A minibinder against an alphaproteobacterial ferredoxin

The binder covered a face of ferredoxin from Alphaproteobacteria where several strands meet neighbouring loops and helical segments. Aromatic and aliphatic side chains lie there among polar and charged ones, offering both nonpolar contact and partners for hydrogen bonds and salt bridges.

Target sequence: MYVILTSKIGQFRTEIVDGLKPLASYDYLFYGTKKATFVIAELVKDTKIRVIDEAWSPPIVNEVPSKFLEKFETPERAFSELQHLTTFGHMDTALRKL

Starting binder, 90 residues: NLVDLVLRAADIDEDGNIGLLFDARVYKKDADLDEAEELARKALRERFGIKSVFPQLGRREKGAIRLAVIADATEDEYRRVREIFPDAEQ

Structure prediction before any mutation:
């Protein structure tokens, strides 16, 4: 099964941990400004995903069950969903593969 | 009410950390992803006092933006959530 890991610039970041195999990474650009980074990863076993809340000083680490993440049967379905979610009518949005 | 919230799951680990998964639908015409995330954060703060909120990728649906929202809750925040959603899935 495949998942999309979300990091939002200046708010929180999601770390790759054991049980996740990263496949592709994308920057989300809104009118040319980087707003988020998304990682498509294979979930090879149930795990606790590390989410670092950067709104705090010092940042707070949260362990989030991987069962909370939406699952996709293929990496292609995960990417299709990512494209769908980052398309907002006529607004200037882009996914930039890293 | 611009934001419809449903608690989908709760997880209490061995150390007492409380993770929550919400399904949020944001009913605001022409909202972008950032705005939908902020409306969802505001809804969780206003209704439950939840401070640690991690909106996941939002999806445009007819008339709304749907997004998964992950939260890390205190015991008091979780109690307020359970008053509204007593039978949420673990």
């Amino acid at each position: 099964m495949y998942v999309i890991l979300t990091s939002k610039i200046g708010q929180f970041r999601t770390e790759i941990v054991d049980g996740l195999k990263p496949l592709a990474s994308y920057d989300y650009l809104f009118y040319g400004t980087k707003k988020a980074t998304f990682v498509i990863a294979e979930l090879v076993k149930d795990t606790k995903i590390r989410v670092i809340d950067e709104a705090w000083s010092p940042p707070i680490v949260n362990e989030v069950p991987s069962k909370f993440l939406e699952k996709f049967e293929t990496p292609e379905r995960a990417f299709s969903e990512l494209q769908h979610l980052t398309t907002f009518g006529h607004m200037d949005t882009a996914l930039r593969k890293l | 009410n611009l934001v419809d919230l449903v608690l989908r799951a709760a997880d209490i680990d061995e150390d007492g950390n409380i993770g929550l998964l919400f399904d949020a639908r944001v009913y605001k015409k022409d909202a972008d992803l950032d705005e939908a995330e902020e409306l969802a954060r505001k809804a969780l703060r206003e209704r439950f006092g939840i401070k640690s909120v991690f909106p996941q990728l939002g999806r445009r649906e007819k008339g709304a933006i749907r997004l998964a929202v992950i939260a890390d809750a205190t015991e008091d925040e979780y109690r307020r959530v359970r008053e509204i959603f007593p039978d949420a899935e673990q």

Nothing here was measured: the structures were predicted, and every binding outcome was inferred from them. Each round altered the working design, the best variant up to that point, and was judged against it.

Round 1. When introduced into the starting binder, S52I and Q90Y had no appreciable effect on predicted binding. On strand 3, Ser52 had grazed the target's Asp53 and Trp56, and isoleucine rested more fully against the tryptophan. At the binder's C terminus, tyrosine gave up a faint contact with target Lys67 and found no steady partner. Neither change was kept.

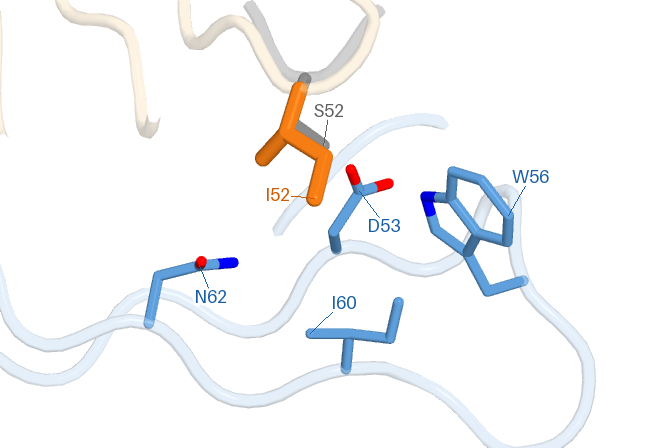
S52I is shown with the old side chain in gray, the new one in orange, and target Asp53, Trp56, Ile60 and Asn62 in blue. Throughout, dashed lines are the polar contacts of just the one model drawn; the text goes by what most predictions agree on, which may be fewer bonds.

Round 2. F54V with R59N appeared unfavorable to modelled binding. Both sit on strand 3, where Phe54 had lain against the target's Phe12, Val51, Asp53 and Asn62, and Arg59 had formed salt bridges with its Glu70 and Glu81. The variant could not be placed reliably on the target. Losing the ring, the charge or both may have been responsible, and the pair was discarded.

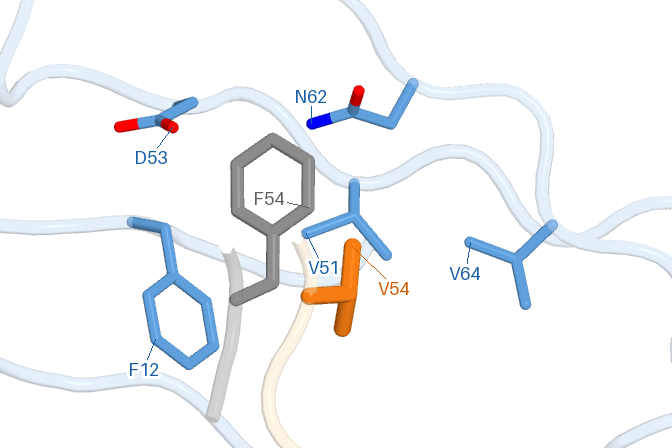
F54V is shown with target Phe12, Val51, Asp53, Asn62 and Val64.

Round 3. For the D13T variant, the interface was predicted to bind much as before. Asp13, on binder strand 1, had formed a salt bridge with target Lys48, whereas threonine only brushed that lysine and Glu63. The bridge was perhaps dispensable because the binder's Asp11 also paired with Lys48. The working design stayed as it was.

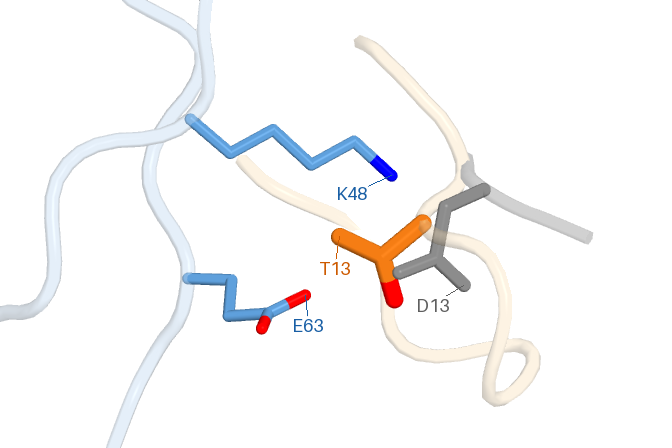
D13T is shown beside target Lys48 and Glu63.

Round 4. The pair L21V and P55L fell far below the working design in predicted binding. Leu21, on strand 2, had leaned on target Phe68, and Pro55, on strand 3, had lightly touched target Phe12. No dependable model of the complex emerged. Valine may have been too short, or replacing proline may have disturbed the backbone beside the binder's Phe54. Both changes were dropped.

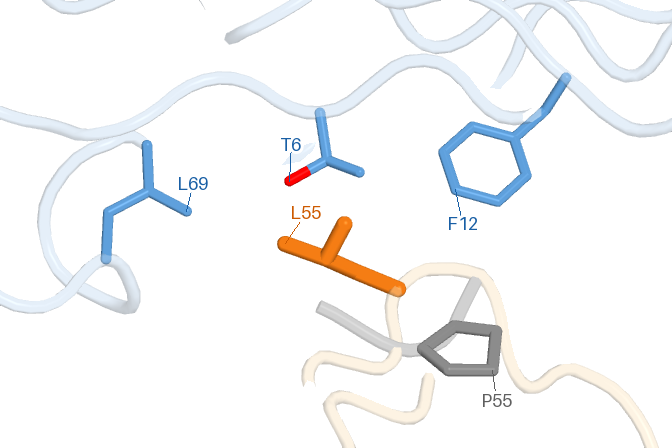
P55L is shown with target Thr6, Phe12 and Leu69.

Round 5. D72A gave a binder predicted to be far tighter than the working design. This strand 4 position touched target Asn62 both before and after. Elsewhere, binder Ser52 gained a hydrogen bond to target Asp53, and binder Asp34 lost its salt bridge with target Lys8. These exchanges hardly explain so large a gain. Plausibly, alanine removed a carboxylate that was costly to strip of water or was repelled by the target's Asp53. D72A was carried forward.

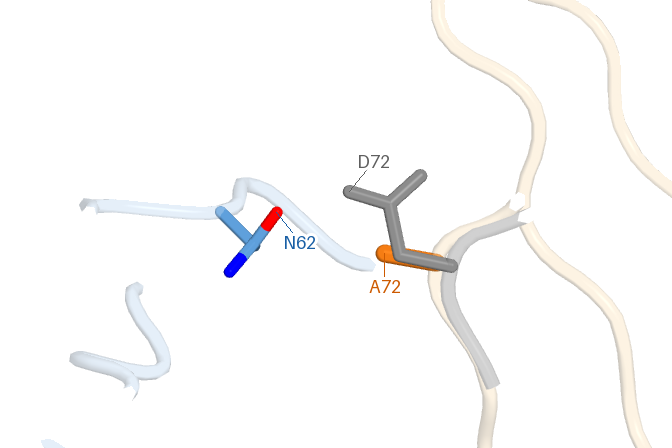
D72A is shown next to target Asn62.

Round 6. Once E37Q and F54L were made, the binder was expected to grip the target far more loosely. On helix 1, Gln37 offered target Lys8 a hydrogen bond in place of a salt bridge. Leu54 kept the target's Phe12 and Val51 and reached its Thr14, but let go of Asp53 and Asn62. Weaker charge pairing and poorer coverage of the strands could each have contributed. Neither change was retained.

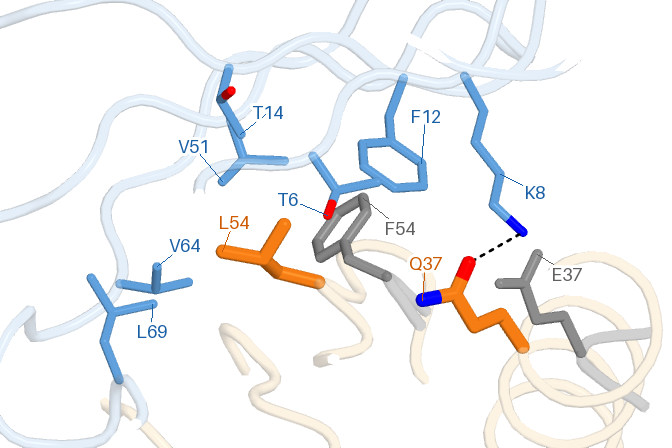
F54L and E37Q are shown with target residues including Lys8, Phe12, Thr14 and Val51.

Round 7. Introducing D32T left predicted binding essentially unchanged. Asp32, in a binder loop, had rested against target Phe30, while threonine only skimmed target Phe88. The original contact, an acidic side chain against an aromatic ring, probably contributed little. The change was not adopted.

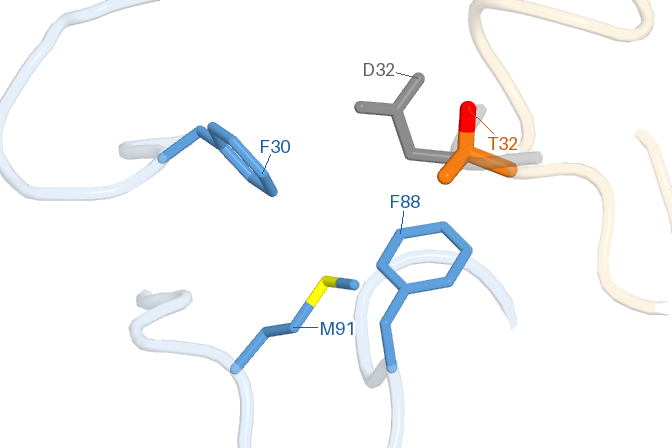
D32T is shown among target Phe30, Phe88 and Met91.

Round 8. Placed in the working design, L20Y seemed strongly unfavorable to computed binding. Leu20, on strand 2, had made only glancing contact with target Phe68, and the variant yielded no trustworthy bound arrangement. So slight a contact does not explain the loss, although the larger, more polar ring may have upset the binder's own packing. Leucine stayed.

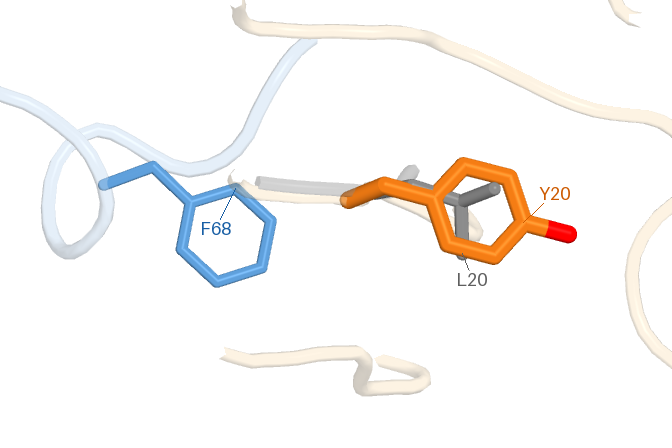
L20Y is shown near target Phe68.

Round 9. The L33A variant was modelled as binding about equally well. Alanine, on helix 1, still met target Phe88 as leucine had, which suggests that this contact did not need a long side chain. Nearby, binder Asp34 regained its salt bridge with target Lys8 while binder Glu37 lost some contact with the same lysine. The working design was unchanged.

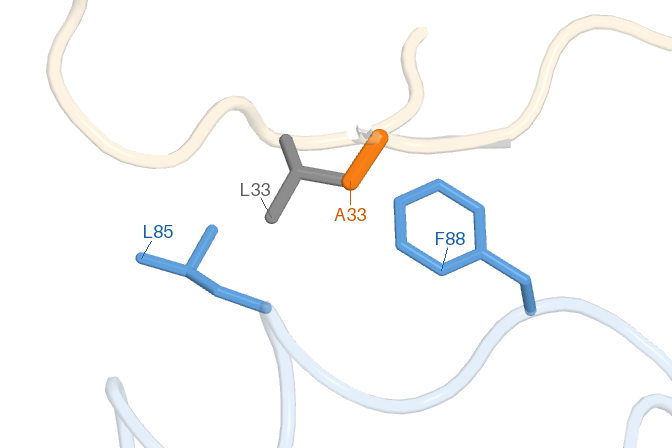
L33A is shown with target Leu85 and Phe88.

Round 10. F54W underperformed the working design in predicted binding. Tryptophan kept the target partners of phenylalanine, added Val64 and formed a hydrogen bond to Asp53. On binder strand 1, however, Asp11 and Asp13 lost their salt bridges with target Lys67 and Lys48, respectively. The bulkier ring may have shifted the seating of the whole binder, outweighing its local gains. Phenylalanine was retained.

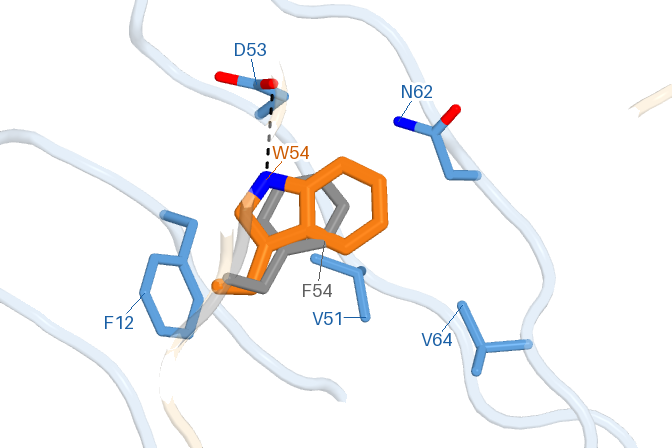
F54W is shown against target Phe12, Val51, Asp53, Asn62 and Val64.

Round 11. With P55K and R60I, the binder was computed to be far looser than the working design. On strand 3, Pro55 had been seated against target Phe12 and Arg60 against target Phe88. The variant's position on the target was too uncertain to assign new contacts. Putting a flexible, charged lysine in place of proline could have been costly, as could shortening the arginine. Both changes were set aside.

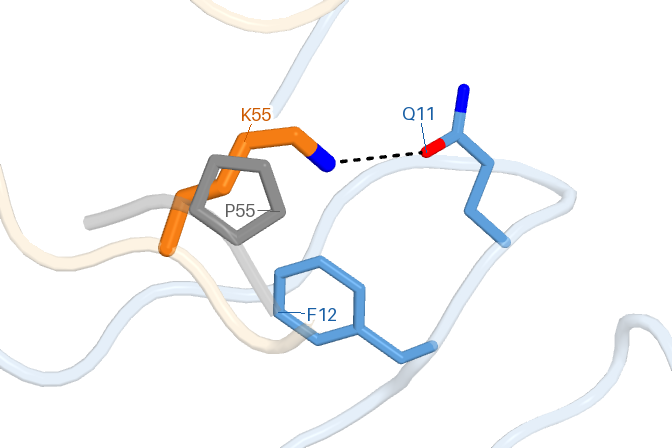
P55K is shown beside target Gln11 and Phe12.

Round 12. Once G19E was made, the binder was predicted to hold the target more tightly. Gly19, on strand 2, had scarcely reached target Phe68, whereas glutamate lay along target Glu63. Binder Asp34 and Leu57 gained contacts with target Lys8 and Ile4, respectively, while binder Asp11 left target Lys67 and Phe68. Since glutamates repel one another, the benefit more likely came from added contact surface or adjusted seating than from local charge. G19E joined the working design.

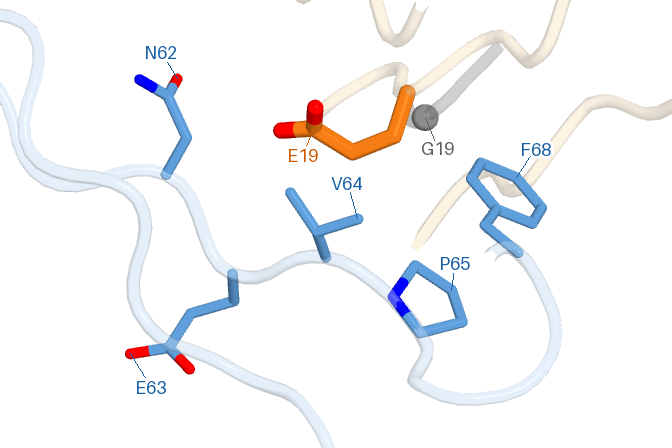
G19E is shown with target Asn62, Glu63, Val64, Pro65 and Phe68.

Round 13. When introduced into this binder, Q56H impaired predicted binding. Gln56, on strand 3, had only marginal contacts, while histidine fitted against target Leu5, Thr6 and Leu69 and made hydrogen bonds with Thr6 and the backbone of Ile4. Its binder neighbour Leu57, however, lost target Phe38 and Leu82. The ring may have gained its contacts at the expense of more valuable nonpolar ones, and it was not kept.

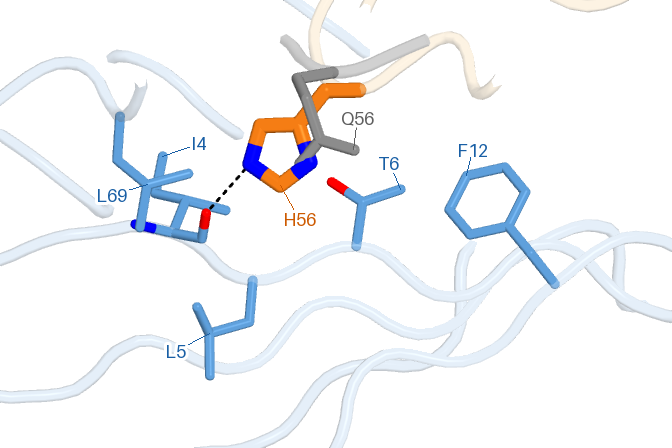
Q56H is shown with target Ile4, Leu5, Thr6, Phe12 and Leu69.

Round 14. L57Y appeared inconsequential for modelled binding. Leu57, on strand 3, had nestled among the target's Ile4, Phe38, Leu82 and Leu85. Tyrosine kept Ile4 and Leu85 and traded the others for Phe72 and Glu70, forming a hydrogen bond to the latter. Gains and losses apparently balanced, and leucine remained.

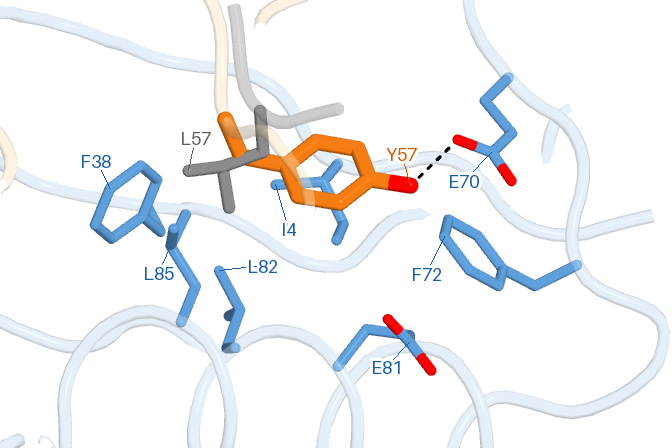
L57Y is shown among target residues including Ile4, Phe38, Glu70, Phe72 and Leu85.

Round 15. Together, D30N and A68R gave an interface predicted to bind better. Binder loop position 30 remained at the fringe of target Met91. On strand 4, Ala68 had lacked a steady partner, but arginine formed a salt bridge with target Glu70 and a hydrogen bond to the backbone of target Phe68. Binder Gln56 also gained hydrogen bonds to target Thr6. The new polar contacts offer a plausible explanation, though neither change was tested alone. Both were carried forward.

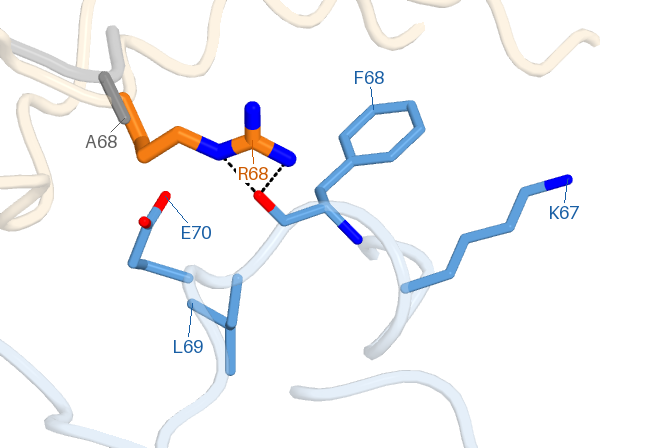
A68R is shown with target Lys67, Phe68, Leu69 and Glu70.

Round 16. A31W with F54Q ranked far behind the working design in computed binding. In a binder loop, Trp31 settled against target Phe88, which alanine had hardly reached. Gln54 still touched target Phe12 and Val51 and formed hydrogen bonds to Asp53 and Asn62. Those bonds may have been poor compensation for an aromatic ring, although the tryptophan could also have done harm. The pair was rejected.

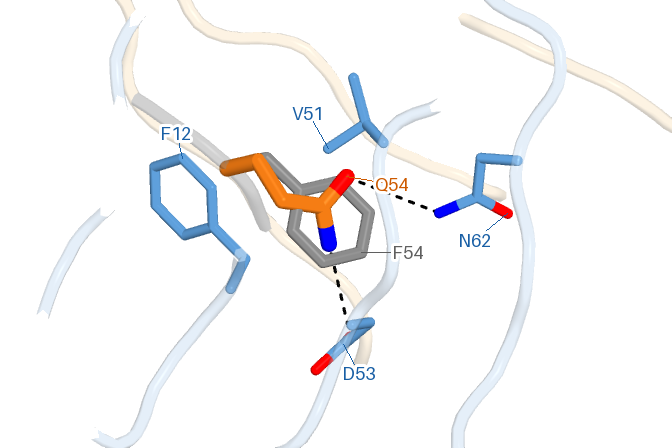
F54Q is shown with target Phe12, Val51, Asp53 and Asn62.

The best design overall carried G19E, D30N, A68R and D72A. It was predicted to bind far better than the starting binder, and its interface was modelled with confidence.

Final sequence: NLVDLVLRAADIDEDGNIELLFDARVYKKNADLDEAEELARKALRERFGIKSVFPQLGRREKGAIRLRVIAAATEDEYRRVREIFPDAEQ

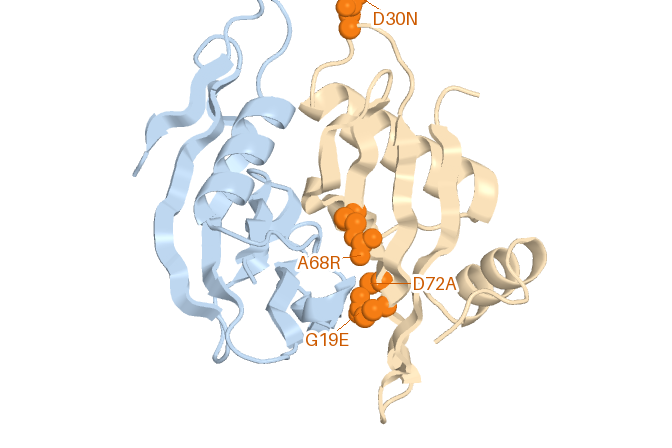
The whole final complex is shown with the target in pale blue, the binder in pale orange, and the side chains that differ from the start as orange spheres.

The predictions favored an interface built around binder strand 3. There, Phe54 covered the target's Phe12, Val51, Asp53 and Asn62, Pro55 adjoined its Phe12, and Gln56 bonded to its Thr6. Leu57 met the target's Ile4, Phe38 and Leu85, at a site that also accepted tyrosine. Around this centre, complementary charges paired up: binder Arg59, Arg66 and Arg68 with target Glu70, binder Asp34 and Glu37 with target Lys8, and binder Asp11 with target Lys48. The clearest individual preferences were for a small, uncharged alanine over aspartate at binder position 72 and for glutamate over glycine at 19, while positions 13, 32, 33, 52 and 90 tolerated the substitutions tried.

The predictions argued against tyrosine at binder position 20, histidine at 56 and tryptophan at 54. Every other variant that replaced Phe54 or Pro55 also fared worse, although each carried a second change. Larger side chains and added hydrogen bonds did not ensure better predicted binding, so a new contact on this surface is best weighed against whatever it displaces.